A minibinder against the copper chaperone PCu(A)C

The site on PCu(A)C, a copper chaperone from Pseudovibrio, posed a problem of mixed chemistry. Its strands exposed flexible, greasy methionines, while arginine, lysine, proline and glycine residues lay around them. A binder had to cover the nonpolar surface without stranding the nearby charges away from water.

The target sequence was: MKKITRTLALGLGLALAGTAAIAGDMHKNMGDVKLGDITLSKAWSRATPPKAKGGGAFVTIHNGGTSDAHLIAAQSDLAKRTEIHEMKVADGVMTMRQMKDGLIIPAGETLELKPGSYHIMFMGLNAPLKQGEMLDVTLQFEKAGSAELKIPVMKMGAKSGAHHHHGH

The starting binder, 68 residues long, was: PMTKEELLKLFQEKPDEAFKVAIELVEEHPDEELEKMLEEIKEKLADNEIIMMMQMYLLDMLEEKMAQ

A model of the two together, with the target as the first chain:
């Protein structure tokens, strides 16, 4: 059965339950981006110093499908190259590598791109990333196609937990 | 205890060694003074992508340690 039901993405303000939301950032991350059975959520990046040549962006990828999803590339006009990288730190040694074959997200699983792990890397930035900007980044999946993300630039030094002081 | 100038020089000359030293500092001295040191090193060496990523990792780790 091949019927493309065009479900217009209604800007519903209802966030999914079970995820702590930072009130100041909900408007910039108000909805997941859906691409077939893939859900892209919680996209963010950090401001960079004026001299920075590189920057990073992060996103959570859920594969709600029944087969593996294959993120094969990231693209942007922000830098000379936009790549998918892995950073590992073990026993005080940092290694970084480009994931030239991309990333596999097994059926039913979630992969979190985050600092110290997999991330989108901007190589040779055209300009510093400034807090409050929205970055245009395209993620390409082998079978599911392309998704366009608008990624908020958070303060320098931001991380997912920076705004979650909830009951100390 | 290493000074800011010593750590900055170590990042410039031997970044892998500097990273190990900085991890130990974050584990042993998770305080605001170290935070200021690492932020300044990040700004001064921001044109080196590897060193900038090292600093971002260290500052994330430090923030987690200070929140404990």
């Amino acid at each position: 059965m091949k019927k493309i039901t065009r479900t217009l993405a209604l800007g519903l303000g209802l966030a999914l339950a079970g995820t702590a939301a930072i009130a100041g950032d909900m408007h910039k991350n108000m909805g997941d981006v859906k691409l077939g059975d893939i859900t892209l959520s919680k996209a963010w990046s950090r401001a960079t110093p004026p001299k920075a040549k590189g920057g990073g962006a992060f996103v959570t990828i859920h594969n709600g499908g029944t087969s593996d999803a294959h993120l094969i590339a990231a693209q942007s006009d922000l830098a000379k190259r936009t790549e998918i990288h892995e950073m590992k730190v073990a026993d005080g040694v940092m290694t970084m590598r480009q994931m030239k074959d991309g990333l596999i997200i097994p059926a039913g699983e979630t992969l979190e791109l985050k600092p110290g792990s997999y991330h989108i890397m901007f190589m040779g930035l055209n300009a510093p990333l400034k807090q409050g900007e929205m970055l245009d980044v395209t993620l390409q999946f082998e079978k599911a196609g392309s998704a366009e993300l608008k990624i908020p630039v958070m303060k320098m030094g931001a991380k997912s937990g920076a705004h979650h002081h909830h009951g100390h | 205890p290493m000074t800011k100038e010593e750590l900055l020089k170590l990042f410039q000359e031997k970044p892998d060694e500097a990273f190990k030293v900085a991890i130990e500092l974050v584990e042993e001295h998770p305080d605001e003074e170290l935070e200021k040191m690492l932020e300044e090193i990040k700004e001064k060496l921001a044109d080196n992508e590897i060193i900038m990523m090292m600093q971002m990792y260290l500052l994330d780790m430090l923030e987690e340690k200070m929140a404990q």

All structures and outcomes here were computed, and none was measured in an assay.

At the start, binder helix 4 laid M53, M54 and Y57 across the target's methionines and paired D60 with target R46. From helix 2, binder F19, K20 and I23 met the target's turn around G92, while binder A46, E49 and M52 lined the target stretch from P49 to G54. Each candidate was made from the working design, the best so far, and compared with it.

The first candidate combined K20->L, E43->I, K44->E and M54->Y, and ranked far worse. Binder K20 had rested on target G92 and binder M54 on target M94, while the other two only brushed the target's K51 loop. No reliable complex emerged, so the loss could not be assigned to one mutation.

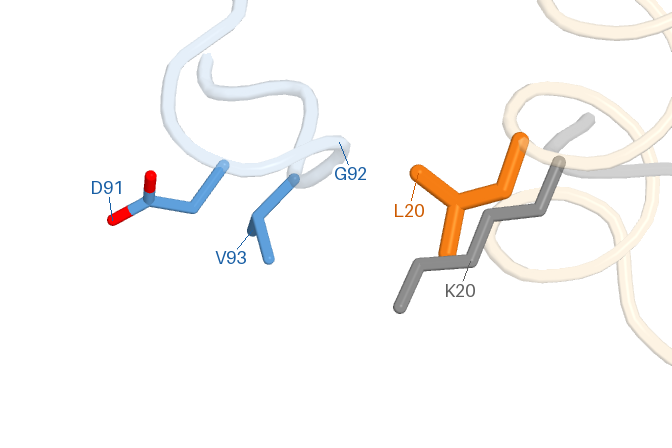
K20->L is shown near target D91, G92 and V93, with the old side chain gray, the new one orange and target residues blue. Only one of the repeated predictions is pictured each time, with dashes for its possible hydrogen bonds; the description keeps to bonds found in a majority of the models.

D47->A with E64->R also ranked far lower. Both acids had lain at the fringe, near target lysines K51, K53 and K159. Losing negative charge there may have been unfavorable, but the binder's placement was too uncertain to tell.

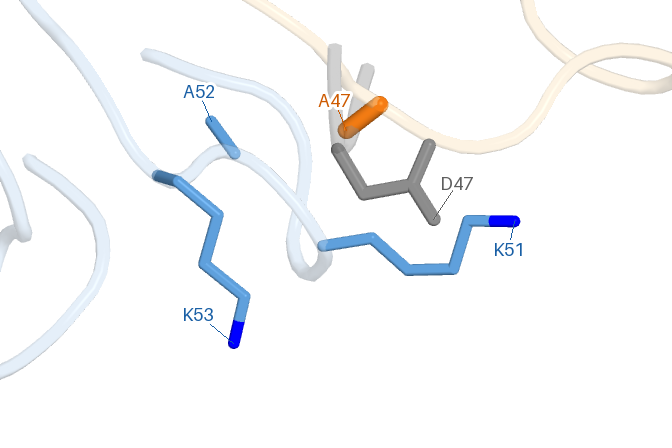
D47->A is overlaid on the earlier pose beside target K51, A52 and K53.

M56->E was predicted to improve binding greatly. The methionine had simply leaned against target R46, whereas the glutamate formed a salt bridge with it, probably a better use of a position facing a positive charge. Binder D60 also gained a backbone hydrogen bond to target K159, though binder M53 lost target M121. This became the working design.

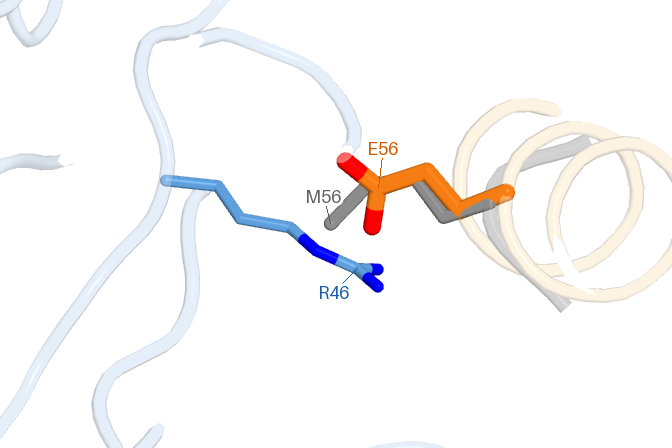
M56->E is shown with target R46.

Together, I50->M and A67->K left the ranking about the same and were not kept. The longer methionine settled against target M94, which isoleucine had only grazed, without evident benefit. Binder position 67 had no lasting contact either way.

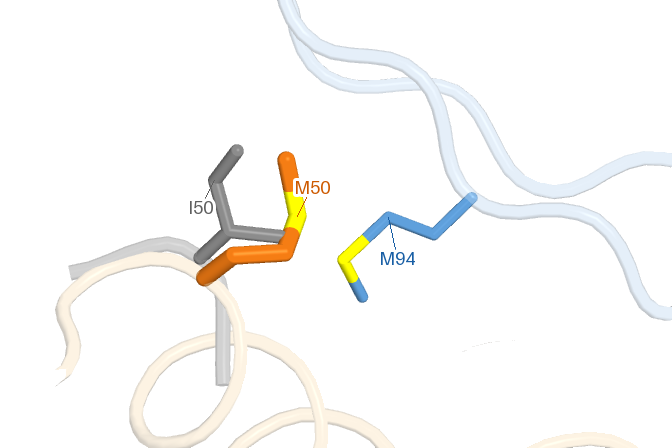
I50->M is shown with target M94.

I50->K ranked worse. Lysine also reached target M94, and binder E35 and E39 picked up target A158 and G157, but binder D60 lost its bridge to target R46 and packing on target A52 and K53 fell away. A charge beside the methionine patch may have unsettled the fit.

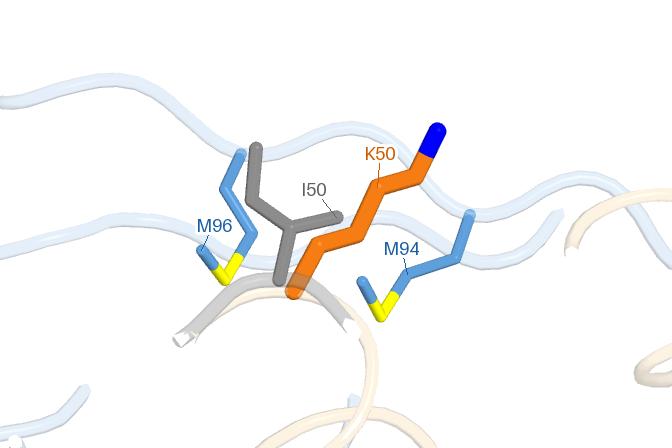
I50->K appears beside target M94 and M96.

Pairing K20->L with M52->V was predicted to impair binding severely. Binder M52 had covered target P49 and A52; the short, branched valine hardly reached target G54, and the leucine only skimmed target D91 and G92. The binder shifted, and its D60 parted from target R46. Lost reach was a plausible cause, although the mutations were not tested separately.

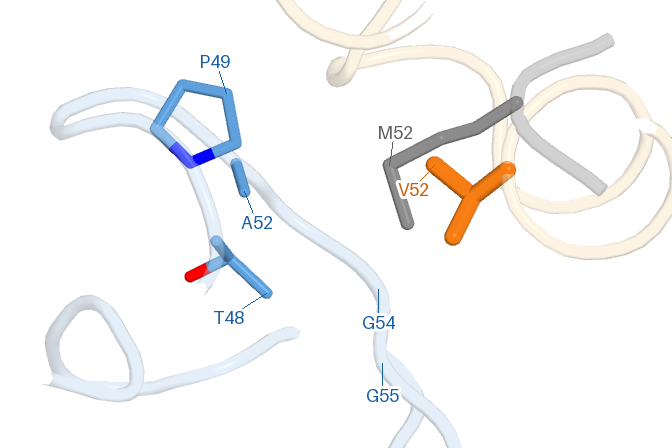
M52->V is drawn among target T48, P49, A52, G54 and G55.

A candidate carrying E43->Q, E49->M, M54->Q and E56->N ranked far lower and had no dependable bound arrangement. It removed the acid at binder position 56 that paired with target R46, put a polar amide where methionine had met target M94, and changed the side chain against target K53, G54 and M121. Any of these could have contributed.

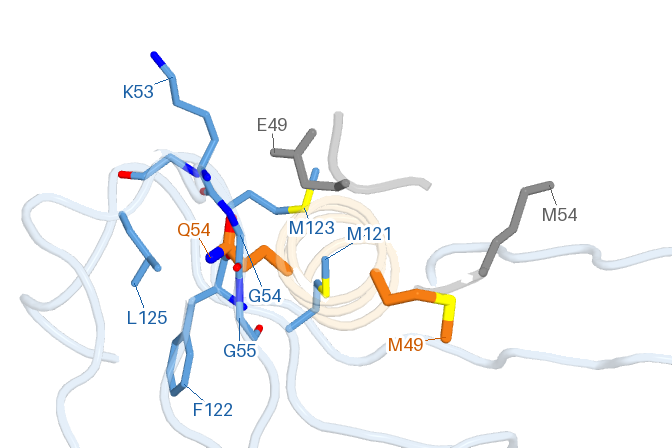
E49->M and M54->Q are overlaid on the earlier pose near target K53, G54, M121 and M123.

K20->R made no real difference to the ranking and was dropped. Arginine lay against target G92 as lysine had, consistent with one long, basic side chain standing in for another.

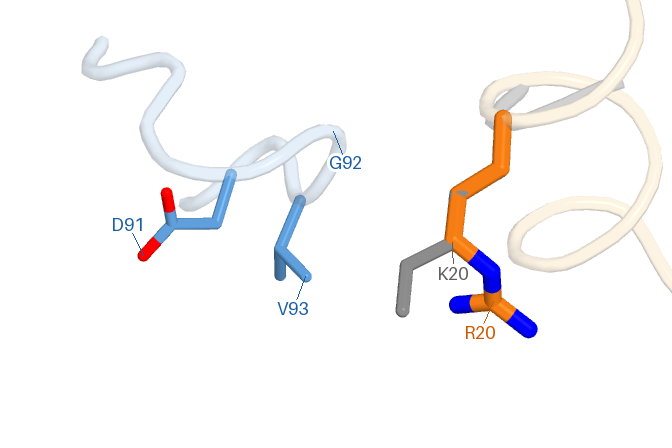
K20->R is shown near target D91, G92 and V93.

With E43->Q and E49->I, the design ranked far worse. Binder E49 had lain along target K53, G54 and M121, while binder E43 was peripheral. Two negative charges disappeared beside a lysine-bearing loop, but without a trustworthy complex the contacts offered no explanation.

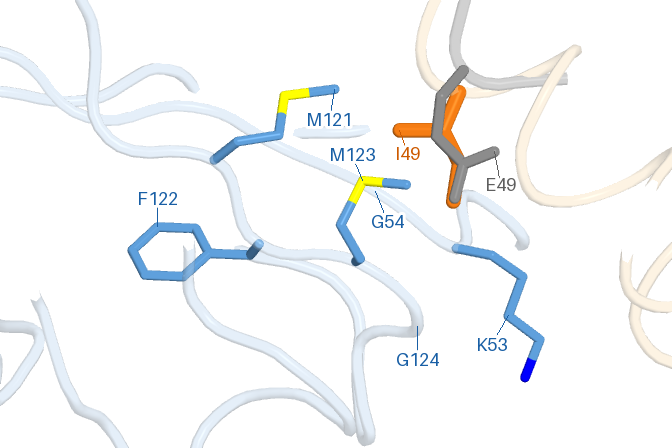
E49->I appears with target K53, G54 and M121 through G124.

The set F19->M, K44->R, A67->E and Q68->N ranked far lower, and the binder could not be placed reliably. Its F19 ring had spanned target V89, G92 and M94, and its K44 had made a backbone hydrogen bond to target K51. The other two positions had no stable contact. Losing the broad aromatic face was a reasonable but unproven suspect.

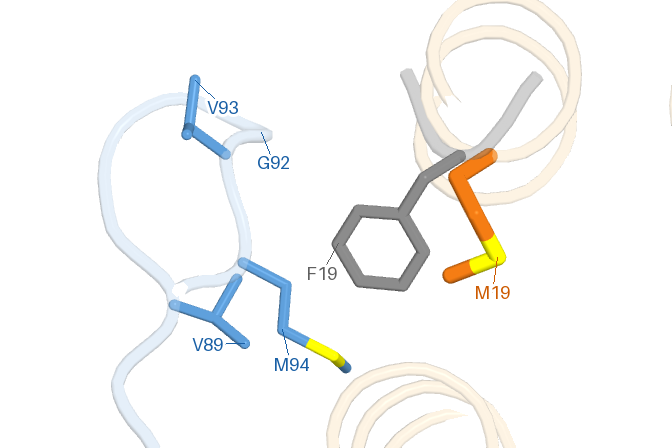
F19->M is overlaid on the earlier pose beside target V89, G92, V93 and M94.

Combining E43->Q, D47->E, E63->S and A67->V was predicted to impair binding greatly. Binder D47 had rested on target K53, and binder E63 had formed a salt bridge with target K159 that serine could not reproduce. That may have mattered, though the new contacts were unresolved.

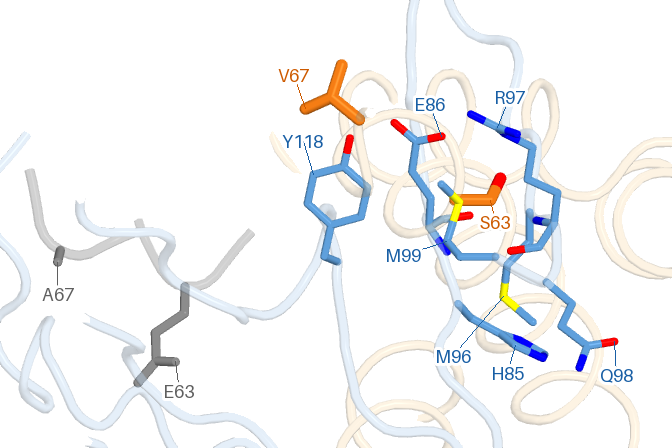
E63->S and A67->V are overlaid on the earlier pose, with target H85, M96, Q98 and Y118 among the residues drawn.

E49->I plus I50->K ranked far worse, again without a credible complex. The first altered the side chain against target K53, G54 and M121, and the second put a charge near target M94. The lysine had already ranked worse alone, so the isoleucine's share was unclear.

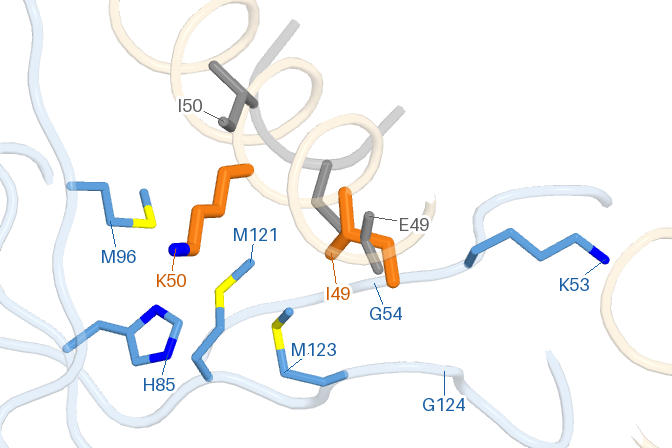
E49->I and I50->K are shown near target K53, G54, M96, M121 and M123.

E43->Q with Q55->L ranked higher and became the working design. The mutated residues' contacts did not explain this: binder Q43 still only brushed target P49 and K51, and binder L55 had no steady partner on the target. Leucine may have favored the helix. Elsewhere, binder M53 regained target M121, while binder I23, K42 and A46 lost contacts with target G92, P49 and K51, respectively.

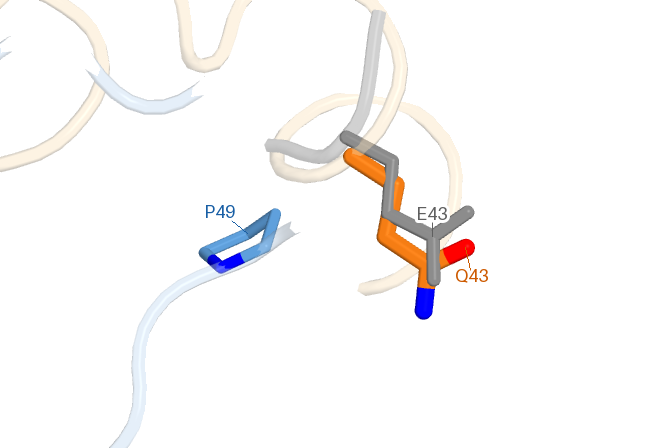
E43->Q is shown beside target P49.

The candidate with Q43->R, E49->V, M52->L and D60->E ranked far lower. Arginine reached target P49 and M156, but valine lost the hydrogen bond to the backbone of target G124, and leucine let go of target P49 and A52. Binder E60 kept the bridge to target R46 while trading target K159 for P115. Both replacements of binder M52 had now lost the same packing, suggesting a need for its unbranched reach, though neither was tested alone.

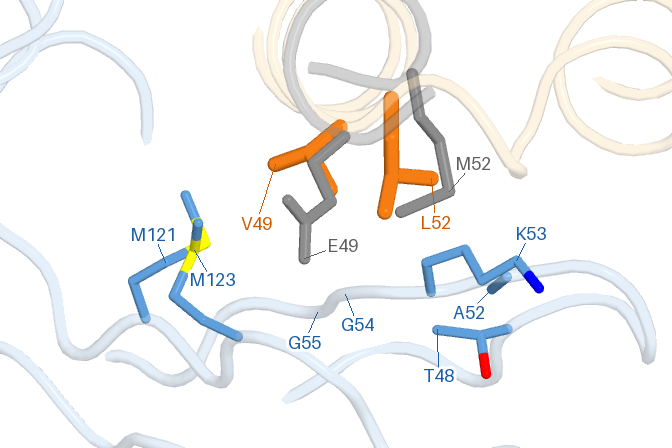
E49->V and M52->L are drawn near target A52, K53, G54, M121 and M123.

D47->P and I50->V ranked about level with the working design, which was retained. Proline kept target K51 but not K53, and valine grazed target M94 and M96 as isoleucine had. Binder K44 lost its backbone hydrogen bond to target K51 at no apparent net cost.

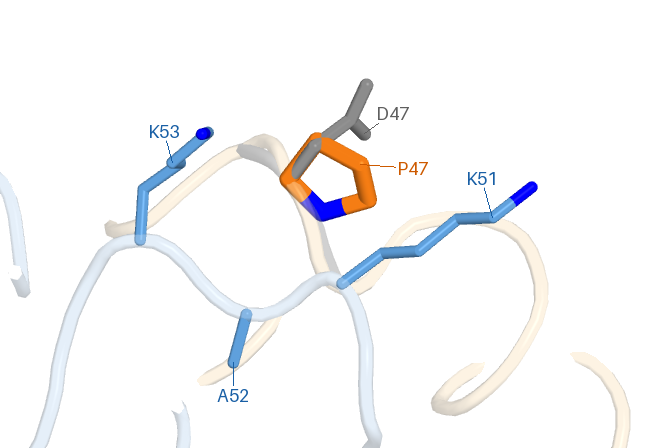
D47->P appears beside target K51, A52 and K53.

Q43->M, K44->E, D47->P and E49->I together were predicted to improve binding, and all four were carried forward. Binder M43 nestled against target P49 and M156, a good nonpolar match, and binder K42 regained target P49. Binder E44 had no stable contact, and the proline stayed on target K51. Isoleucine kept the packing on target K53, G54 and M123 but gave up the hydrogen bond to G124. Since E49->I and K44->E had both appeared in much poorer candidates, their effects probably depended on the surrounding sequence.

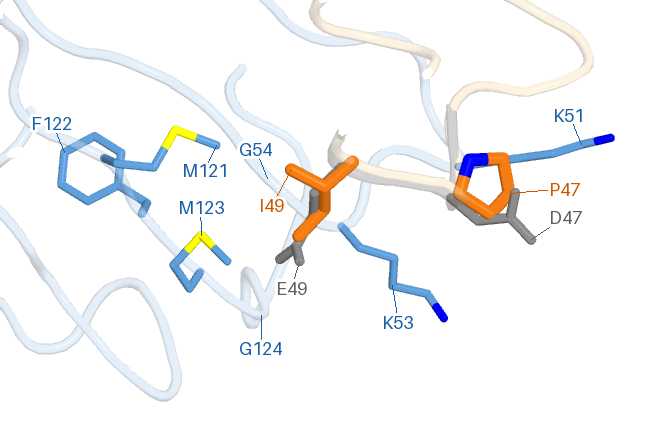
E49->I and D47->P are shown with target K51, K53, G54 and M121 through G124.

E39->K left the rank essentially unchanged and was not adopted. Neither side chain held a target contact in this design, which probably explained why a charge reversal was tolerated.

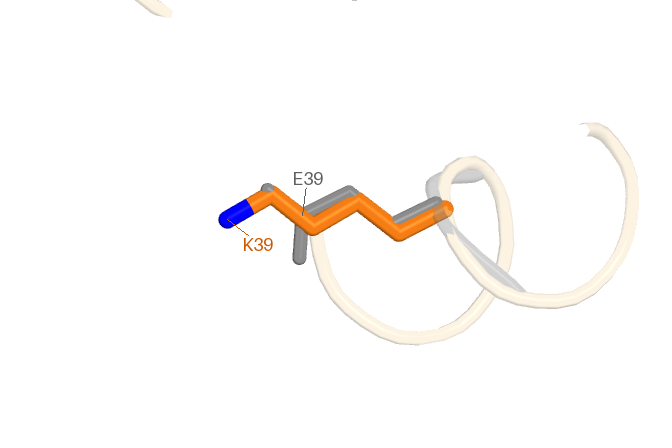
E39->K is shown with no target residue close enough to draw.

I23->L with K42->R likewise ranked about the same and was set aside. Leucine gained contact with target G92, while arginine kept target M156 and lost P49. These conservative swaps rearranged the edges without a net gain.

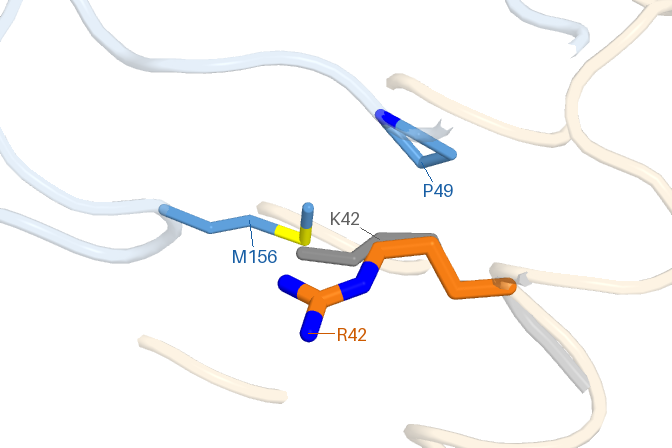
K42->R is drawn beside target P49 and M156.

The best design overall carried E43->M, K44->E, D47->P, E49->I, Q55->L and M56->E. It ranked far better than the start, and its interface was predicted with confidence.

Its sequence was: PMTKEELLKLFQEKPDEAFKVAIELVEEHPDEELEKMLEEIKMELAPNIIIMMMLEYLLDMLEEKMAQ

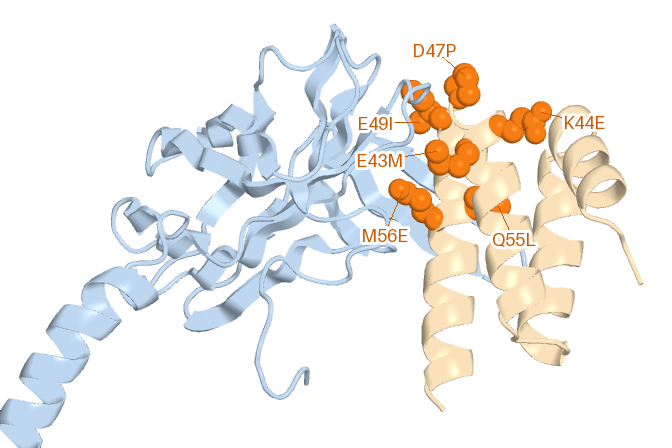
The whole final complex is shown with the target pale blue, the binder pale orange and the side chains that differ from the start as orange spheres.

The predictions favored a nonpolar center with acids along one side. Aromatic binder residues F19 and Y57 covered target V89, and binder methionines M53 and M54 met target M94, M96 and M121. Binder M43, A46, P47, I49 and M52 offered nonpolar surface to the target from P49 to G54, while binder D60 and E63 addressed the basic edge formed by target R46 and K159. Glutamate at binder position 56 gave the only gain traceable to a single mutation, although its bridge to target R46 was not among the final model's contacts.

The predictions disfavored lysine at binder position 50 and, less certainly because the mutations came in groups, branched residues at 52, replacement of binder F19 or M54, and removal of the acids facing target R46 and K159. Binder position 39 tolerated a charge reversal, and positions 20, 23 and 42 accepted conservative swaps without predicted benefit.